The starting design is a 78-residue helical minibinder modelled against an HPt domain-containing protein from Burkholderiales.

Starting design: SEEERLKQEILDIKEEIFSYVFELIRKIEEPPPKEVLELFIKKNKKFKKAEKYSKDPKEIKQAALEYKKALKDYIKLI

Target: MSTTDPAFLAFLEEQRADYHRSLPQRLEQIESLWGQVLNDEAPVQALASLERCAHSLAGSGATFGFAALGDAARGLELAVSPLLGARYTLTPAALSEVRRAVEALQRSLSGETGIQGV

Folding the sequences together gives this model.
Amino acid sequence: MSTTDPAFLAFLEEQRADYHRSLPQRLEQIESLWGQVLNDEAPVQALASLERCAHSLAGSGATFGFAALGDAARGLELAVSPLLGARYTLTPAALSEVRRAVEALQRSLSGETGIQGV
Amino acid sequence: SEEERLKQEILDIKEEIFSYVFELIRKIEEPPPKEVLELFIKKNKKFKKAEKYSKDPKEIKQAALEYKKALKDYIKLI
Repeated sequence: MSTTDPAFLAFLEEQRADYHRSLPQRLEQIESLWGQVLNDEAPVQALASLERCAHSLAGSGATFGFAALGDAARGLELAVSPLLGARYTLTPAALSEVRRAVEALQRSLSGETGIQGV
Repeated sequence: SEEERLKQEILDIKEEIFSYVFELIRKIEEPPPKEVLELFIKKNKKFKKAEKYSKDPKEIKQAALEYKKALKDYIKLI
């Protein structure tokens, strides 16, 4: 389209590749925050950070063409967001939902990178 | 720890960089001027080199901030 300049297209492809390579570290961040929640280490702050990370991944995943990752990140965001309301309650059911969402996110990255960089 | 905090800050800056690249793609109607594209490439290379070889997280963070600033500054003009 208006981006037919070979140098600019190469720059954009480099950015997409860099994004893909950044995902394992972002997943480690999410796993660390989830661990903080499970260990009762400032869990309200950890949940807020977890929701923010999930929200960001949901948007950026879709943007850079990693739809399955983006969808899984949205699932995590939706599991966490209710827990940040005025009545913070970590029931076994809520924890199970967040756990399942984290696991879905892990699978989405492994599935997308099973050939490409796992 | 300070090292863990800096690693988190670097990840956050990387996310901002990717968001600015998306915004650039969405707003831009023509490729950037040659000198602007060369600046993006230079700052990105400096950042990636720092990520790969630097043992100082502050150096990595500074390179990331410089690349982010280059993207942000151009987006403001368009």

Nothing here is measured in a lab: the structures and the effect of each substitution are all computed predictions.

The binder's first helix lies across the target's helices, with its Phe18, Val21, Phe22 and Ile25 facing a surface that includes target Leu12, Gln15, Tyr19, Thr63 and Phe64. The following loop and second helix gather around target Phe8 and Phe11, while Tyr67, on the binder's third helix, hydrogen bonds to target Gln15.

The first mutant has leucine in place of Lys48, a second-helix residue that forms salt bridges with target Glu14 and Asp18 but lies near the like charge of target Arg21. Predicted binding holds steady versus the starting design, which remains the current lead. Leu48 still rests against target Asp18, and relief from repulsion may offset the lost salt bridges.

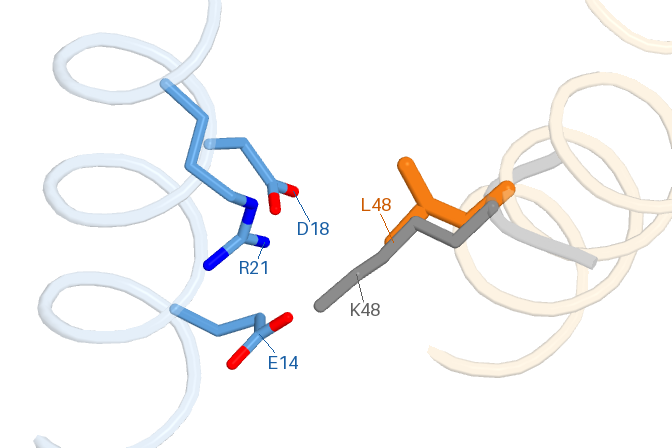
Leucine (orange) in place of binder Lys48 (gray), with target Glu14, Asp18 and Arg21 in blue. Throughout, dashed lines are the polar contacts of just the one model drawn; the text follows the consensus of the predictions, so the two can differ.

Next comes phenylalanine in place of Leu11, which touches target Gln25 from the first helix. The current lead's computed affinity is retained, and leucine stays. The ring meets target Gln29 instead, apparently trading one contact for a comparable one.

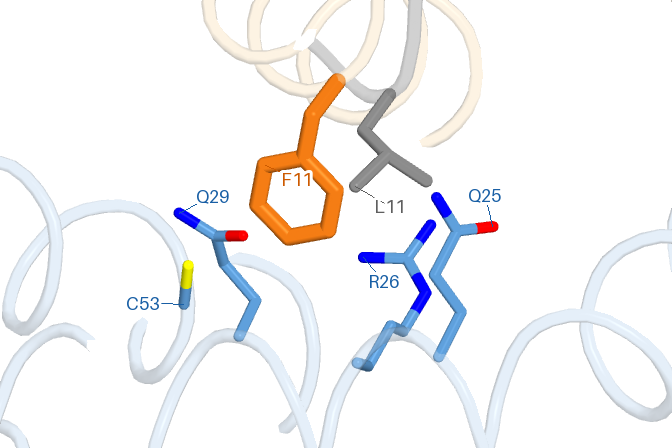
Phenylalanine in place of binder Leu11, with target Gln25, Arg26, Gln29 and Cys53.

Farther along that helix, Leu24 leans on target Phe8. With phenylalanine in its place, modelled binding is preserved, and the lead is unchanged. Phe24 contacts the same ring, suggesting that either hydrophobic side chain covers it adequately.

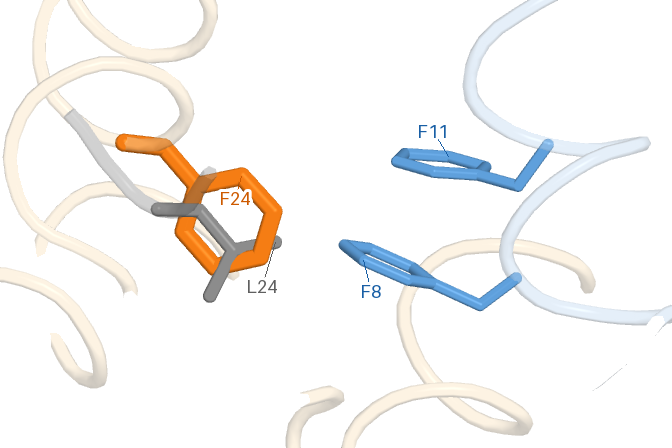
Phenylalanine in place of binder Leu24, with target Phe8 and Phe11.

Tyrosine in place of Lys48 again removes the charged partner of target Glu14 and Asp18. The predicted interaction keeps the strength of the current lead, so lysine remains. Tyr48 only grazes target Arg21, a further sign that the salt bridges bring little net benefit.

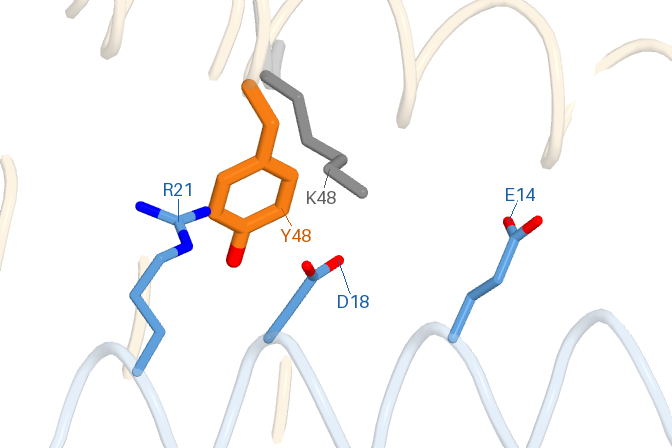
Tyrosine in place of binder Lys48, with target Glu14, Asp18 and Arg21.

Another mutant carries aspartate in place of Ser19, a first-helix residue with no consistent target contact. Judged against the current lead, it confers improved predicted binding and is carried forward. Asp19 merely brushes target Ser56, so its contacts do not explain the gain.

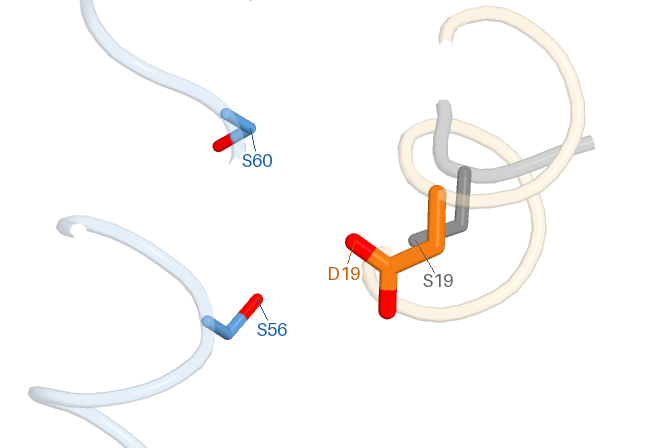
Aspartate in place of binder Ser19, with target Ser56 and Ser60.

In the binder's loop, arginine goes in place of Pro31, which now sits against target Thr3, Asp5 and Phe8. Modelled binding deteriorates versus the current lead, and proline is kept. Arg31 forms a salt bridge with target Asp5 and still touches Phe8, but leaves Thr3. Proline's rigidity may shape this loop in a way that an added charge pair cannot make up for.

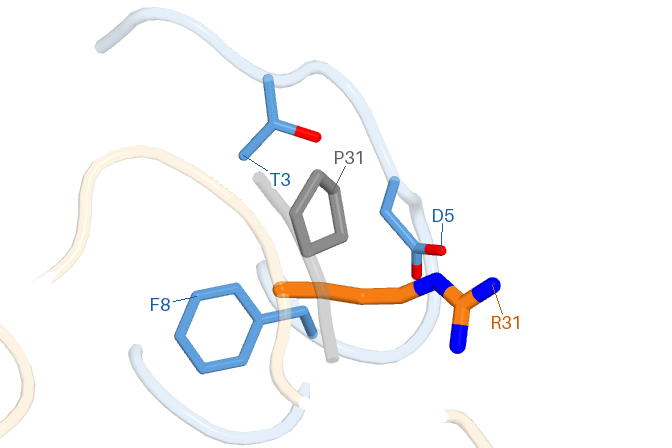
Arginine in place of binder Pro31, with target Thr3, Asp5 and Phe8.

Serine in place of Asn44 shortens a second-helix side chain in faint contact with target Glu14, Gln15 and Asp18. Expected affinity is unchanged, and asparagine stays. Ser44 hydrogen bonds to target Gln15, but such a bond may do little more than replace one to water.

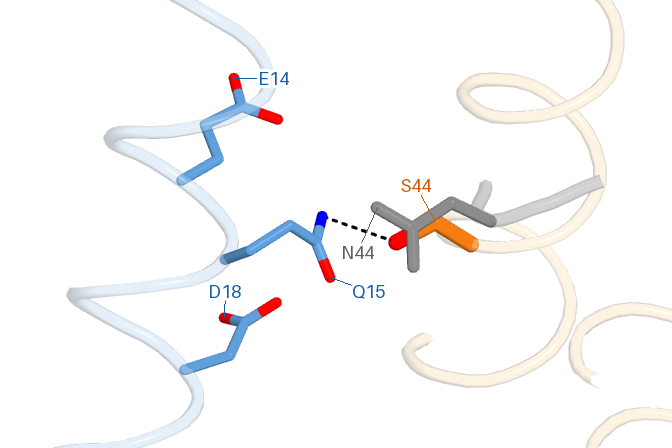
Serine in place of binder Asn44, with target Glu14, Gln15 and Asp18.

Back in the loop, binder Glu30 just reaches target Thr3. With serine in its place, predicted binding is preserved, and the current lead stands. Ser30 makes an equally marginal contact with target Ser2, so this position probably contributes little.

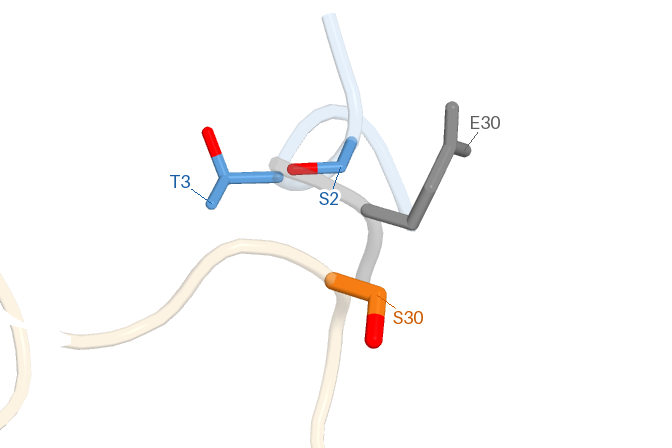
Serine in place of binder Glu30, with target Ser2 and Thr3.

Threonine in place of Gln8 alters a first-helix residue that hydrogen bonds to target Gln29 in the current lead. The computed interaction keeps its strength, and the substitution is set aside. Thr8 has no lasting contact with the target, which suggests that the bond is dispensable.

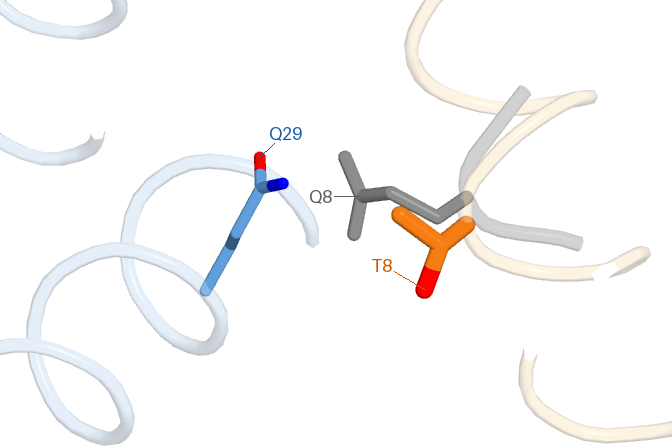
Threonine in place of binder Gln8, with target Gln29.

Lysine in place of Leu11 puts a charge where the binder meets target Gln25. Judged against the current lead, it confers no change in predicted binding and is not adopted. Lys11 finds no stable partner, so leucine's contact seems to be worth little here.

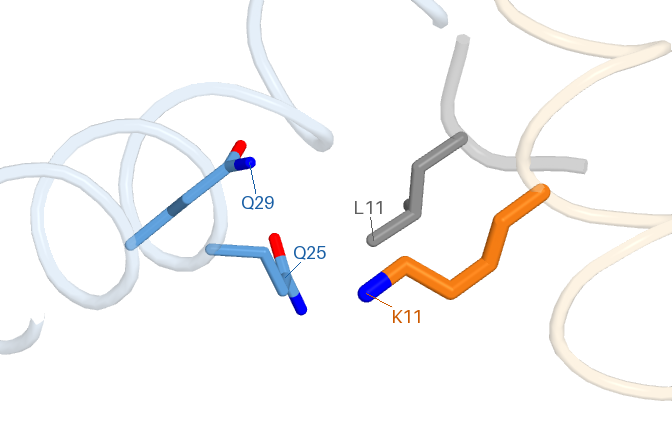
Lysine in place of binder Leu11, with target Gln25 and Gln29.

One helical turn along, tyrosine goes in place of Glu15. This glutamate hydrogen bonds to target Ser56 and Ser60 in the starting design, but forms a salt bridge with target Arg26 in the current lead. Predicted binding improves, and the mutant becomes the lead. Tyr15 nestles among target Tyr19, Ser22, Leu23, Arg26 and Leu57, hydrogen bonding to the backbone of Ser22 and Leu23, while binder Lys14 gains a hydrogen bond to target Ser22. The ring probably fills the space between target helices better than glutamate does, while still offering a polar tip.

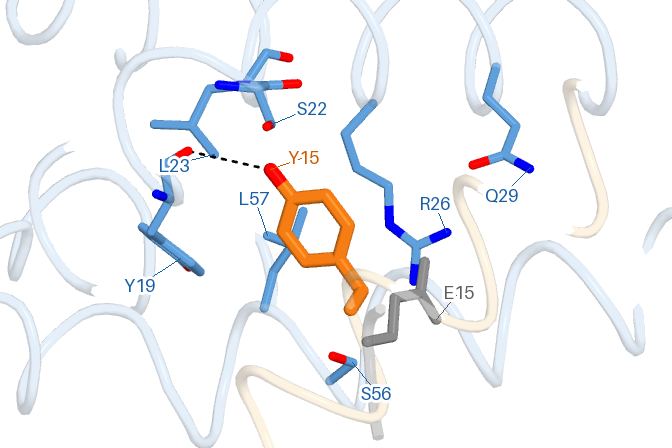
Tyrosine in place of binder Glu15, with target residues including Tyr19, Ser22, Leu23, Arg26 and Leu57.

Tyrosine in place of Phe40 adds a hydroxyl to a second-helix ring that rests on target Phe11. Modelled affinity is retained, and the lead keeps phenylalanine. Tyr40 makes the same contact, so the shared ring is likely what counts.

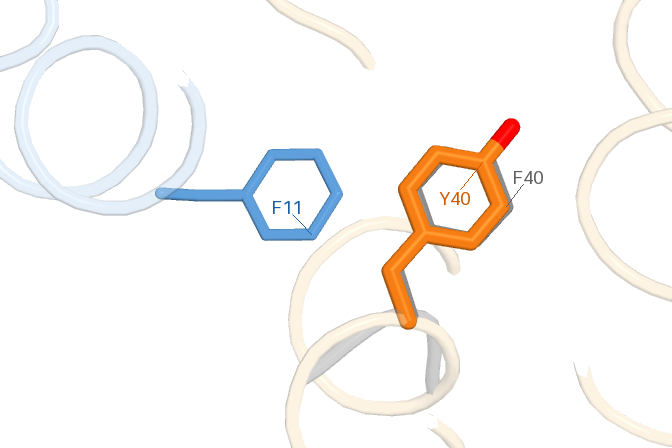
Tyrosine in place of binder Phe40, with target Phe11.

Binder Leu11 now touches both target Gln25 and Gln29. With histidine in its place, predicted binding is diminished, and leucine stays. His11 contacts target Gln25, Arg26 and Gln29 and hydrogen bonds to Gln29, but binder Gln8, Lys14 and Tyr15 each lose a hydrogen bond, although Tyr15 gains another. Histidine may disturb the arrangement around Tyr15, a residue absent from the mutants that tolerate phenylalanine and lysine here.

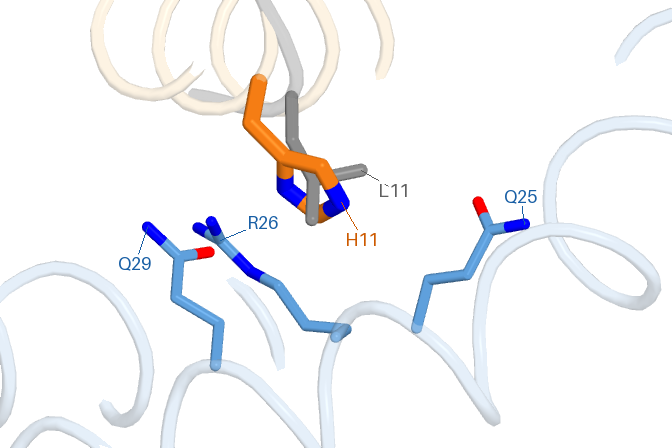
Histidine in place of binder Leu11, with target Gln25, Arg26 and Gln29.

Alanine in place of Phe22 removes a first-helix ring that lies against target Gly59 and Thr63. The modelled interaction gains strength over the current lead, and this mutant takes over. Ala22 fits against target Ser60, Thr63 and Phe64; binder Phe18 gains contact with target Ser22 and Phe64, and binder Ile25 with target Thr63. The small side chain probably lets the helix settle closer, outweighing losses that include a salt bridge between binder Asp12 and target Arg26.

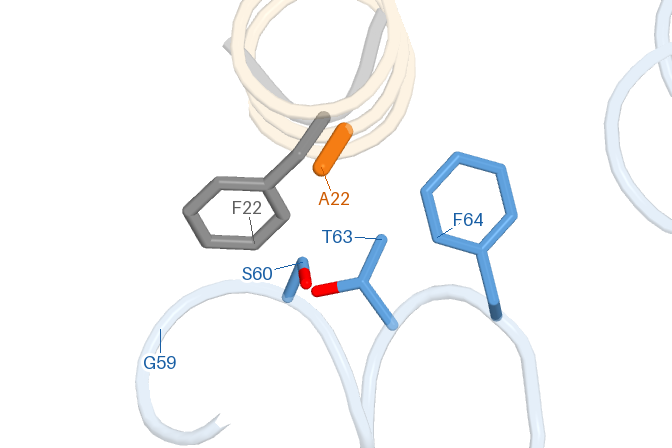
Alanine in place of binder Phe22, with target Gly59, Ser60, Thr63 and Phe64.

The next mutant has tyrosine in place of Phe18, which is surrounded by target Asp18, Tyr19, Ser22 and Phe64. Judged against the current lead, it confers no change in computed binding, so phenylalanine remains. Tyr18 keeps those contacts and hydrogen bonds to the backbone of target Asp18, perhaps just repaying the cost of taking its hydroxyl out of water.

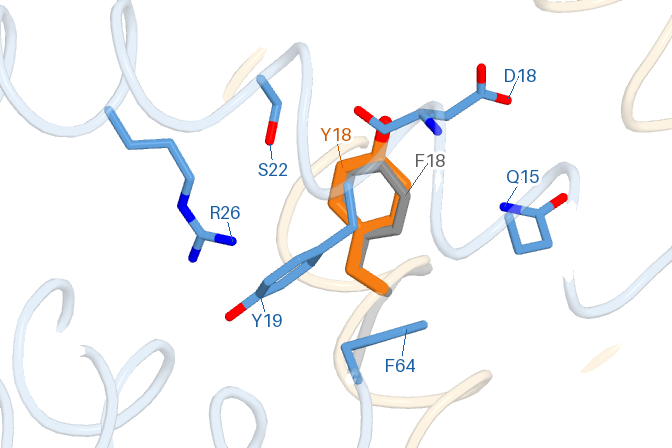
Tyrosine in place of binder Phe18, with target residues including Asp18, Tyr19, Ser22 and Phe64.

Tryptophan in place of Phe18 brings a larger ring to the same target neighbours. Predicted binding deteriorates versus the current lead, and the substitution is dropped. Trp18 holds on to target Asp18 and Tyr19 but loses Ser22 and Phe64, and binder Tyr67 no longer packs against target Gln15. The site appears to suit a single six-membered ring better than a fused pair.

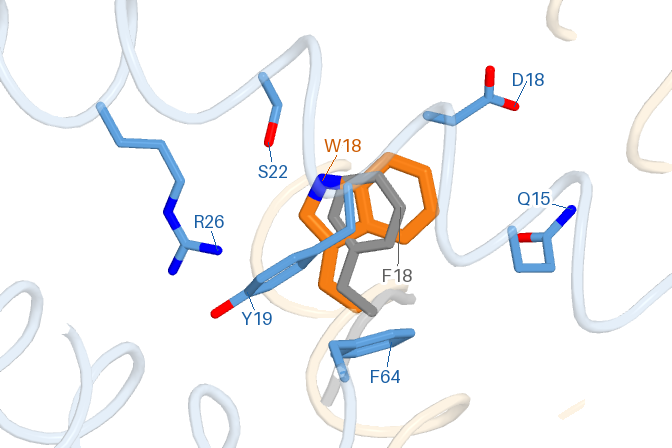
Tryptophan in place of binder Phe18, with target residues including Gln15, Asp18, Tyr19, Ser22 and Phe64.

Valine in place of Ile17 trims a first-helix side chain that only skims target Gln15. Expected affinity is retained, and the lead keeps isoleucine. Val17 makes no regular target contact, and there is probably little to lose here.

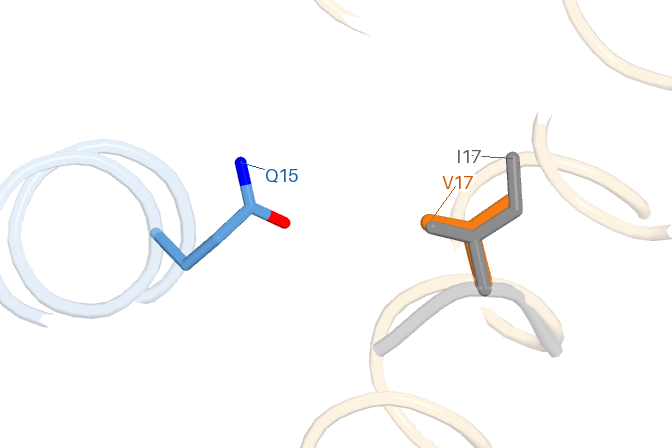
Valine in place of binder Ile17, with target Gln15.

The best design overall combines tyrosine in place of Glu15, aspartate in place of Ser19 and alanine in place of Phe22. Its predicted binding is far better than that of the starting design, and its interface is modelled with confidence.

Final design: SEEERLKQEILDIKYEIFDYVAELIRKIEEPPPKEVLELFIKKNKKFKKAEKYSKDPKEIKQAALEYKKALKDYIKLI

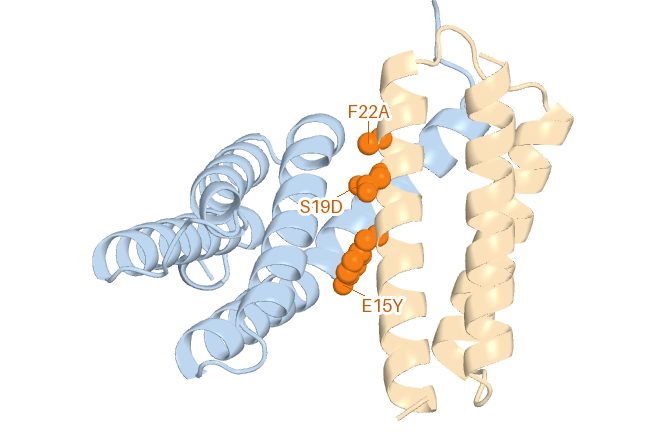
The whole final complex, with the target in pale blue, the binder in pale orange and the substituted side chains Tyr15, Asp19 and Ala22 as orange spheres.

For this target, the predictions favor a closely fitted first helix. At binder position 15 they prefer tyrosine to glutamate beside target Arg26, the one contact of that ring that persists in the final model. Position 18 suits phenylalanine or tyrosine against target Tyr19 and Phe64, and position 22 suits a small side chain, alanine, against target Ser60, Thr63 and Phe64. Aspartate is favored at position 19, where it hydrogen bonds to target Ser56 in the final model.

Beyond that helix, binder Ile28, Pro31, Pro32, Leu37 and Phe40 give hydrophobic cover to target Phe8 and Phe11, and binder Asn44 and Tyr67 hydrogen bond to target Gln15, though several of these roles rest on modelled contacts alone. Binder positions 8, 17, 24, 30, 40, 44 and 48 tolerate the substitutions tried. The predictions argue against a bulky ring at 22, tryptophan at 18, arginine in place of Pro31, and histidine at 11 alongside Tyr15. On the whole, they seem to reward a side chain that fits its site more than one that simply adds a hydrogen bond or salt bridge.